# Nanobody substitutions against a Triticinae BTB domain-containing protein

Target, a BTB domain-containing protein from Triticinae (possibly a single domain of it): MQPAVFRALLHFIYTDSLPGGEDEDTEMAQLLLVAADRYAMERLKLVCQSILCKDLNVDTVATTLALADQHNCDELKDGCLEFIEISDTNAMDDVVATQGFKDLKVTCPSLIVDALEKRRKFRKA

Starting nanobody, numbered sequentially along the chain: QVQLVESGGGLVQAGGSLRLSCAASGSISSIIFMGWYRQAPGKQRELVATIRANGYIDYADSVKGRFTISRDNAKNTVYLQMNSLKPEDTAVYYCRHKVFYPDGSASYWGQGTQVTVSS

Here is the predicted structure of the unmutated complex.
């Protein structure tokens, strides 16, 4: 565990908040999510999901979806799937081009199939 | 809990404009996602426009270029400016907010506002 992650965990235990608050760095929020899952810190886990969901964009959504599925973050997972469902054609082209999406096609193709099927039904309205 | 109140609907001639408002009250500090949906008689509810807390905006293809979503954080209000209205835009328009709380997430819906576009 990186020293900065450990300090943030301790801060949360004593203060019920993160040092950066709502402006916590996305990479730090990812590391804290993994640590919170490992140590069963459910409130911190939900705080991290909120931060990551607020910062979703075409460059991050696939990687965040994989992380959410891997750590059983149902709220964040649903947020990522919804982002993909409602993205327009240009945004979806950008998502598909990311390394995170390419990695998901190998590691968890069922998530990709589910997301694309929901999107197809939504866009055909 | 969050309460949403839509307003600004009404009857307008084709080619006209309306501005819908969605005022949010209650526990609003954790809003992540704000959006407008619509439902015409006999059809499924469909997305019209969304704006995320980070400013990311998306539109349905059918309204792109005609509708603009925006927000006023001071008033906790989300707007939908609807220009060049067509009879096909006739529907009940619903506001939706998605919120993360420390103990979970929730979606809230308004009761809807009717928009009718006559030819």
């Amino acid at each position: 565990m990186q020293p900065a992650v450990f300090r943030a965990l301790l801060h949360f235990i004593y203060t019920d908040s993160l040092p950066g608050g709502e402006d916590e760095d996305t990479e730090m929020a990812q590391l804290l999510l993994v640590a919170a899952d490992r140590y069963a810190m459910e409130r911190l886990k939900l705080v991290c999901q909120s931060i990551l969901c607020k910062d979703l964009n075409v460059d991050t959504v696939a990687t965040t979806l994989a992380l959410a599925d891997q750590h059983n973050c149902d709220e964040l997972k649903d947020g990522c799937l919804e982002f993909i469902e409602i993205s327009d054609t240009n945004a979806m082209d950008d998502v598909v081009a990311t390394q995170g999406f390419k990695d998901l096609k190998v590691t968890c193709p069922s998530l990709i199939v589910d997301a694309l099927e929901k999107r197809r039904k939504f866009r055909k309205a | 809990q969050v309460q949403l109140v839509e307003s600004g609907g009404g009857l307008v001639q084709a080619g006209g404009s309306l501005r819908l408002s969605c005022a949010a009250s209650g526990s609003i500090s954790s809003i992540i996602f704000m959006g407008w949906y619509r439902q015409a008689p006999g059809k499924q509810r469909e997305l019209v426009a969304t704006i995320r807390a980070n400013g990311y905006i998306d539109y349905a293809d059918s309204v792109k270029g005609r509708f603009t979503i925006s927000r006023d954080n001071a008033k906790n209000t989300v707007y939908l400016q609807m220009n060049s209205l067509k009879p096909e835009d006739t529907a009940v328009y619903y506001c939706r907010h998605k919120v993360f709380y420390p103990d979970g997430s929730a979606s809230y819906w308004g009761q809807g506002t009717q928009v009718t576009v006559s030819s």

All structures and binding outcomes here were computed, and none was measured experimentally.

## S30->D

S30->D in CDR1 scored about level with the starting nanobody, which remained the template, meaning the best design so far. Serine had only grazed target K54. Aspartate formed a salt bridge with it but also sat near target E22, so attraction and repulsion may have cancelled.

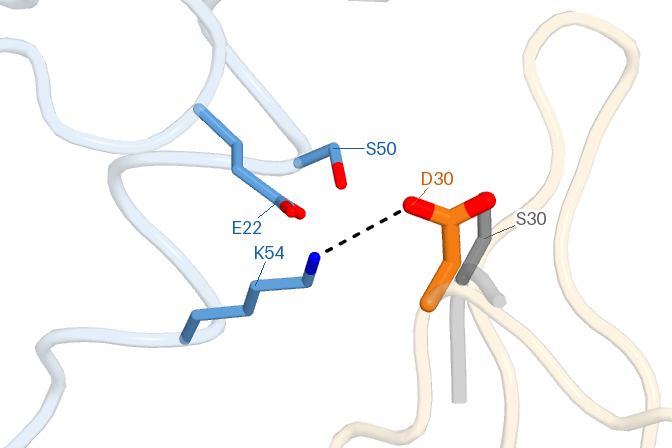
S30->D, with the old side chain gray, the new one orange and target E22, S50 and K54 blue. Dashes in these pictures mark polar contacts in a single prediction; the text counts only contacts that most of the models share.

## R52->S

R52->S in CDR2 was predicted to weaken binding greatly. Arginine had rested against target L56 and F83, and the serine design could not be placed reliably. Serine was probably too short to cover this hydrophobic patch.

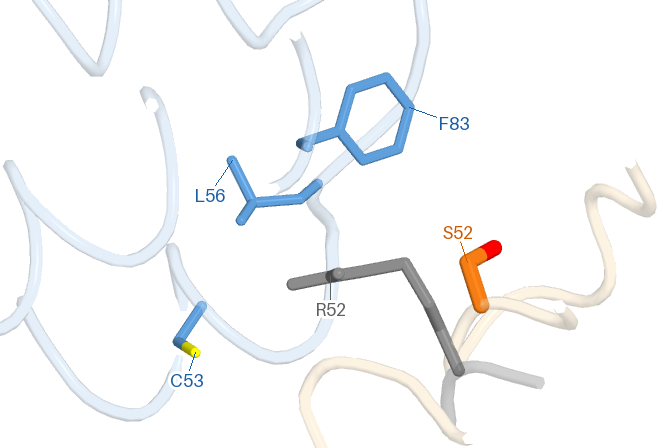
R52->S beside target C53, L56 and F83.

## D103->Y

With D103->Y in CDR3, predicted binding hardly changed. Aspartate had brushed target L46, whereas tyrosine hydrogen-bonded to target R43. The new bond brought no evident benefit, and the template kept D103.

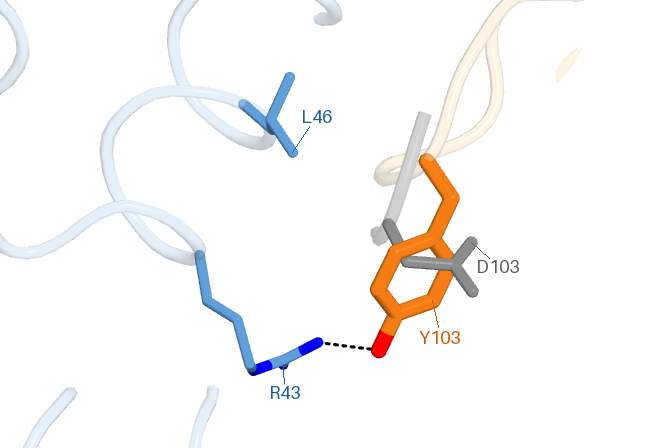
D103->Y with target R43 and L46.

## N54->D/D103->F

The N54->D/D103->F design scored below the template. Binder N54 had hydrogen-bonded to the backbone of target K54 and L56, while binder D103 had made little contact. No dependable pose emerged. Aspartate lacks asparagine's hydrogen-bond donor, a possible cause, but neither substitution was tested alone.

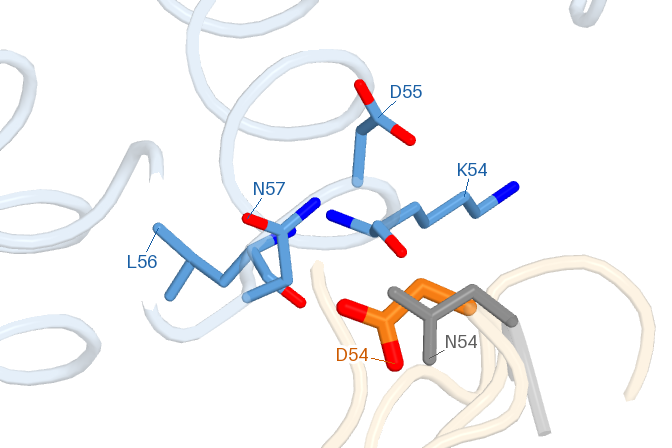
N54->D laid onto the template's pose, with target K54, D55, L56 and N57.

## S30->N

S30->N was predicted to strengthen binding, and this design became the template. Asparagine lightly touched target E22 as well as K54. Binder F33 shifted from target I86 to E82, and binder N54 lost its bond to the target K54 backbone. Both shifts had also accompanied the neutral S30->D result, so the contacts did not readily explain the gain.

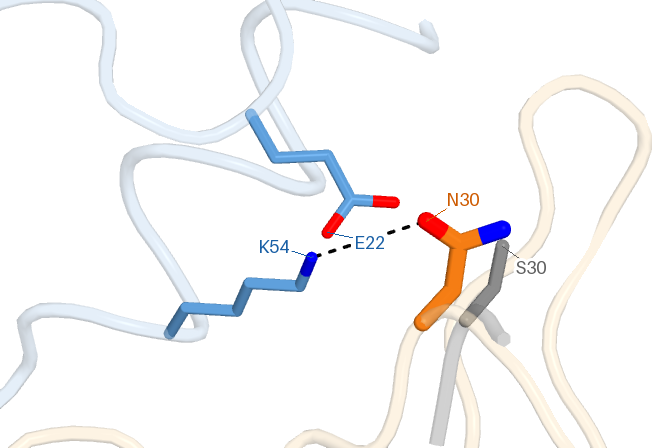
S30->N near target E22 and K54.

## R52->Y

The modelled interface deteriorated with R52->Y. In the new template, arginine lay against target F83 and hydrogen-bonded to the target C53 backbone. Tyrosine kept only the F83 contact, and binder I32 came away from target K54. Bulk alone apparently could not replace arginine's flexible chain and polar tip.

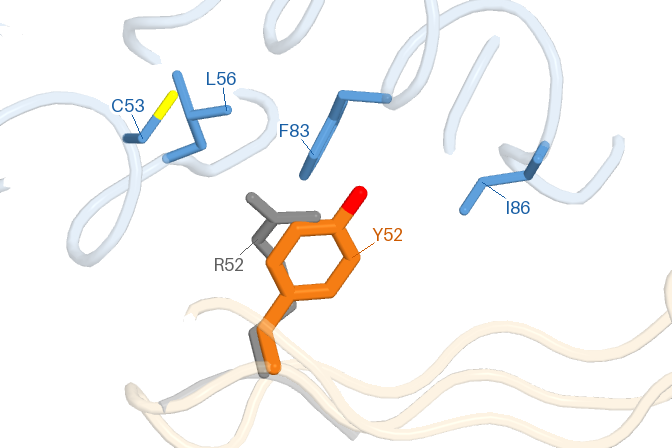
R52->Y among target C53, L56, F83 and I86.

## R96->K

R96->K in CDR3 left predicted binding much as it was and was not adopted. Lysine preserved arginine's salt bridge with target E82, suggesting that either positive side chain suited this site.

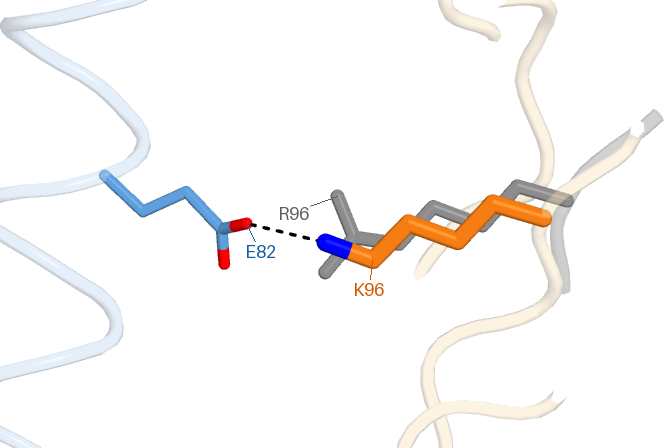
R96->K opposite target E82.

## N30->E/F100->L

N30->E/F100->L was expected to be a far weaker binder, and its position on the target was uncertain. Binder N30 had been peripheral, but F100 in CDR3 had nestled against target Q49, S50, C53 and E75. Leucine may have filled that site poorly, although glutamate near target E22 could also have contributed.

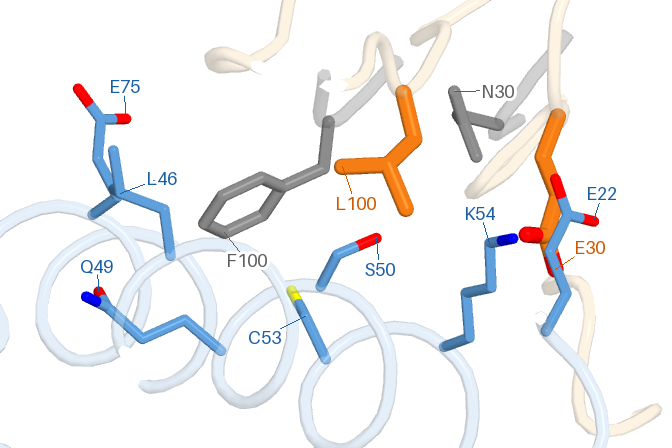
N30->E/F100->L laid onto the template's pose, with target E22, Q49, S50, C53, K54 and E75.

## N30->D/R52->V

Together, N30->D/R52->V scored below the template. Aspartate made a salt bridge with target K54, while valine still touched target F83 but lost arginine's bond to the C53 backbone. The decline fitted the other replacements of binder R52, though the pairing left the cause unresolved.

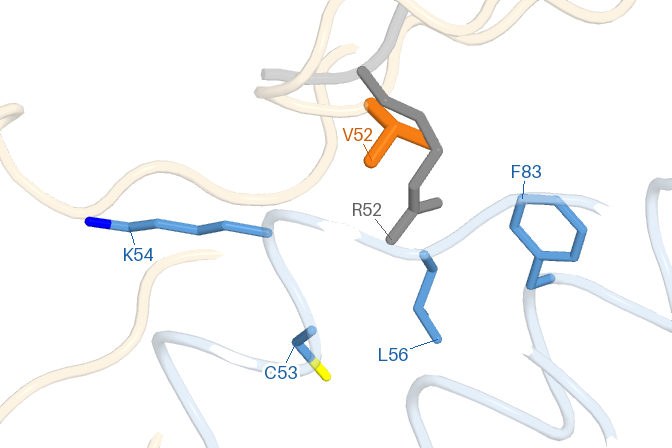
R52->V with target C53, K54, L56 and F83.

## T50->F

T50->F in CDR2 was predicted to weaken binding. Both side chains met target I86, but with phenylalanine, binder D58 moved its packing from target S87 to D88, and binder D61 lost a hydrogen bond to target T89. The larger ring may have displaced this part of the interface.

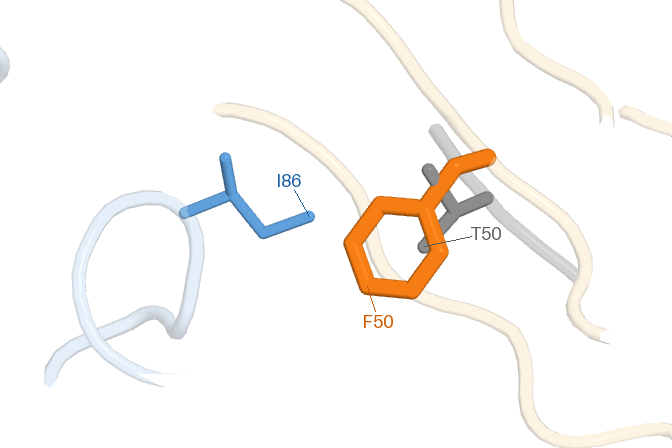
T50->F next to target I86.

## N54->R/D103->S

N54->R/D103->S scored on a par with the template and was not carried forward. Arginine traded asparagine's bond to the target L56 backbone for bonds to the E22 and E24 backbones and a salt bridge with target D55. Serine made no lasting contact, and binder T50 parted from target I86. Gains and losses may have balanced.

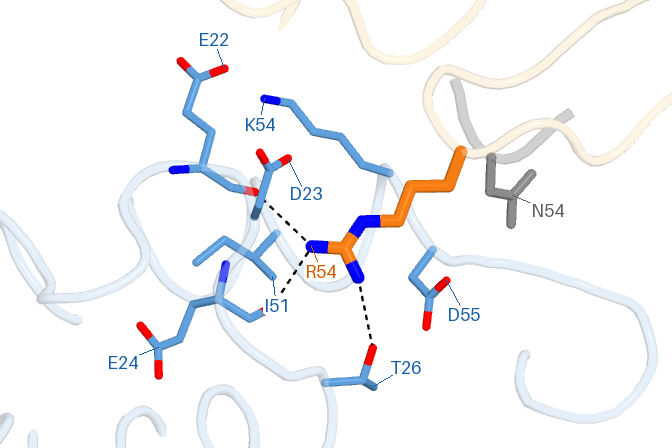
N54->R with target E22, E24, K54 and D55.

## I32->Q/N54->K

The modelled interface deteriorated sharply with I32->Q/N54->K, leaving no trustworthy pose. I32 in CDR1 had leaned on target C53 and K54, and binder N54 had bonded to the target L56 backbone. Since the preceding design tolerated a positive residue at binder position 54, polar glutamine was the likelier cause, though an unproven one.

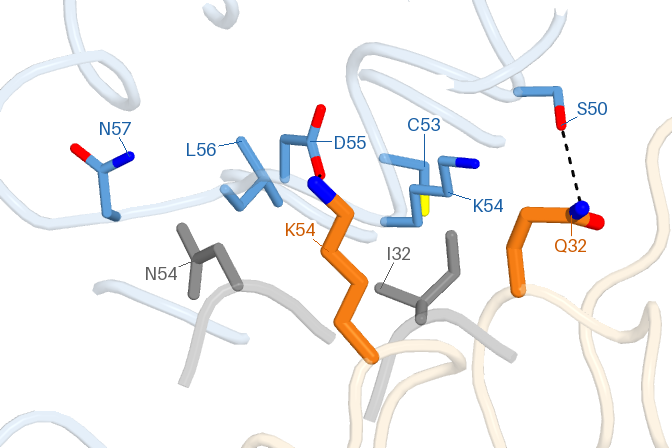
I32->Q/N54->K near target C53, K54, D55 and L56.

## I32->W

I32->W was expected to give a weaker binder. Tryptophan retained the contacts with target C53 and K54 and also reached G79. However, hydrogen bonds from binder R52 to target C53 and from binder D61 to target T89 disappeared, suggesting that the bulky ring disturbed the wider fit.

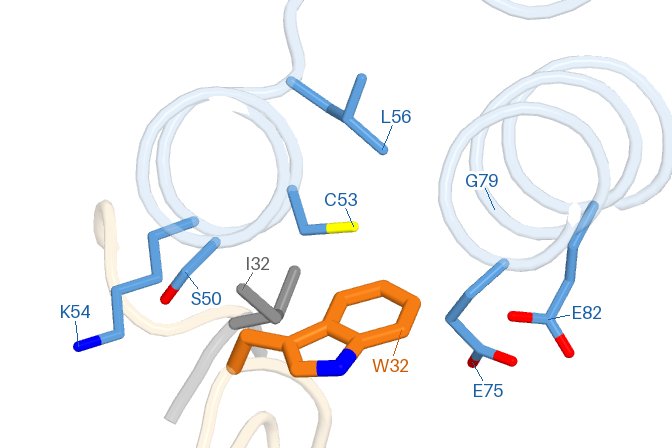
I32->W among target C53, K54, G79 and E82.

## N30->E/I32->Q

N30->E/I32->Q scored far below the template. No reliable complex was predicted, so the fate of isoleucine's contacts with target C53 and K54 was unknown. Each substitution had appeared in another steep decline, and either or both could have been responsible.

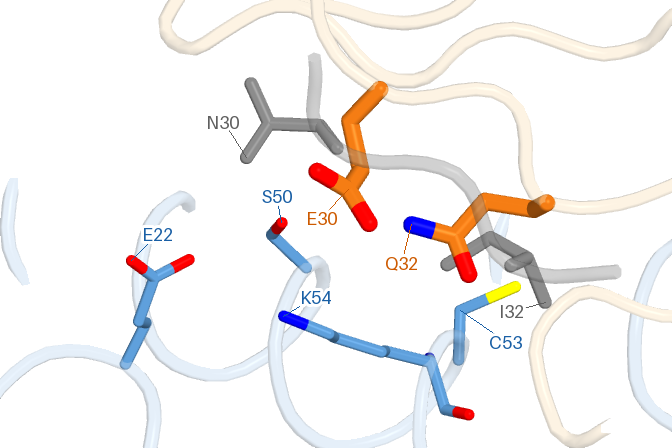
N30->E/I32->Q with target E22, S50, C53 and K54.

## P102->Y

Predicted binding held steady with P102->Y in CDR3, and the template kept proline. Both residues lay against target V47, and the larger ring found no further partner.

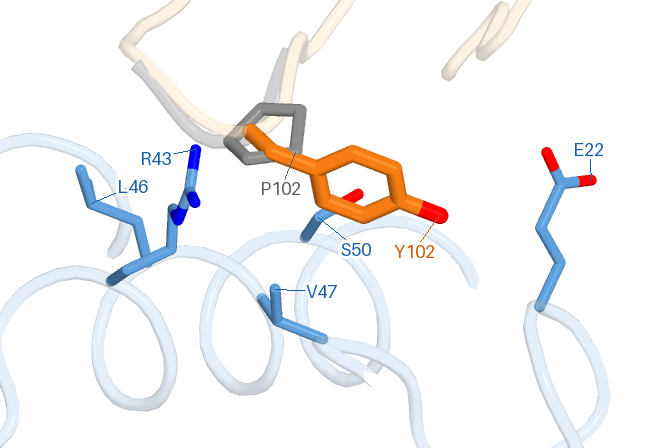
P102->Y beside target R43, L46, V47 and S50.

## Y101->G

The modelled interface improved with Y101->G in CDR3, which entered the template alongside N30. Tyrosine had made no consistent contact, and glycine only skimmed target S50, so direct contacts explained little. Glycine may have let the loop settle more easily around binder F100.

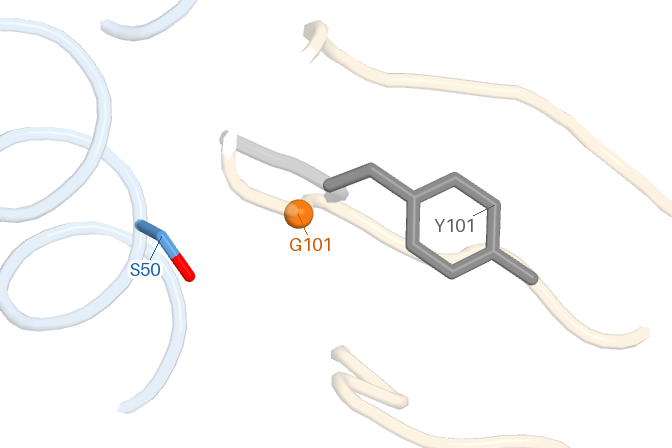
Y101->G near target S50.

## F33->L/D58->N

F33->L/D58->N scored above the template and replaced it. Leucine gave up phenylalanine's contact with target E82. In CDR2, asparagine kept aspartate's contact with target S87 and its bond to the D88 backbone, and added packing and a backbone hydrogen bond at target I86. It also removed a negative charge beside target D88. That relief plausibly helped, but neither substitution was isolated.

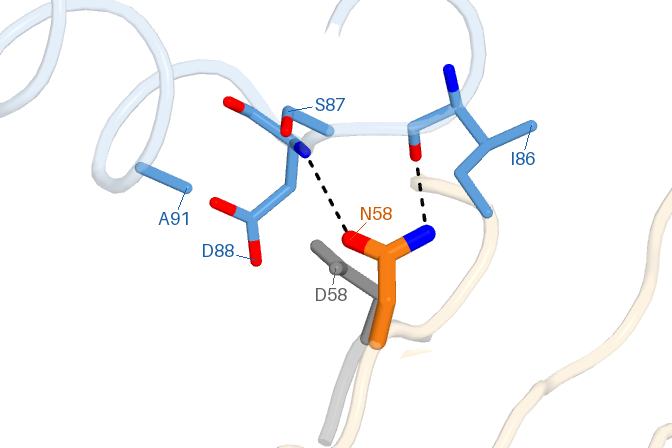
D58->N with target I86, S87, D88 and A91.

## S30->N/F33->L/D58->N/Y101->G

The best design overall combined S30->N/F33->L/D58->N/Y101->G. It had a confidently modelled interface and was expected to be a much stronger binder than the starting nanobody.

Final sequence: QVQLVESGGGLVQAGGSLRLSCAASGSISNIILMGWYRQAPGKQRELVATIRANGYINYADSVKGRFTISRDNAKNTVYLQMNSLKPEDTAVYYCRHKVFGPDGSASYWGQGTQVTVSS

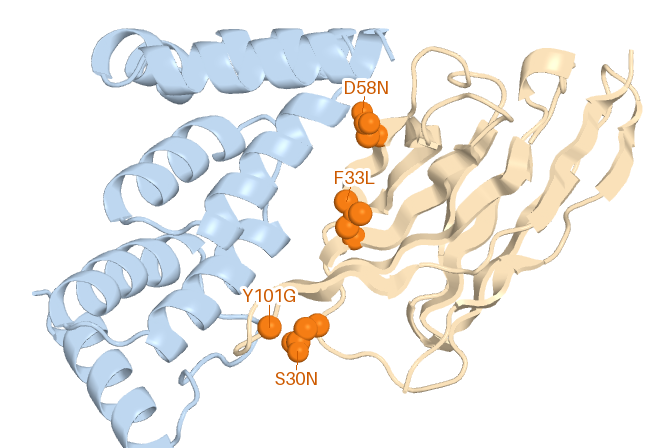
The final complex, with the target pale blue, the binder pale orange and side chains that differ from the start as orange spheres.

## What the predictions favored

The predictions favored hydrophobic packing around target C53, L56 and F83. Binder I32 and R52 sat there, and every design replacing either scored lower. Position 32 appeared to need a medium-sized nonpolar side chain, and position 52 a long one able to hydrogen-bond to the target backbone. Aromatic binder F100 also covered target C53. Binder Y56 lay on target V58 and F83, and framework L47 on target I86 and F122, though neither was varied.

Complementary charges surrounded this packing. Binder R96 and K98 paired with target E82, with lysine serving equally at 96, while binder K64, D61 and D103 paired with target D88, R123 and R43, respectively. The best design used neutral asparagine at binder positions 30 and 58, near acidic target residues, and at 54, against the target backbone. Glycine was preferred to tyrosine at binder position 101, and leucine at 33 was supported only together with N58.

The predictions argued against replacing binder R52, putting large rings at 32 or 50, and, less certainly, using E30, Q32 or L100, which were tested only in pairs. An added salt bridge or hydrogen bond at binder positions 30, 54 or 103 was no guarantee of stronger predicted binding.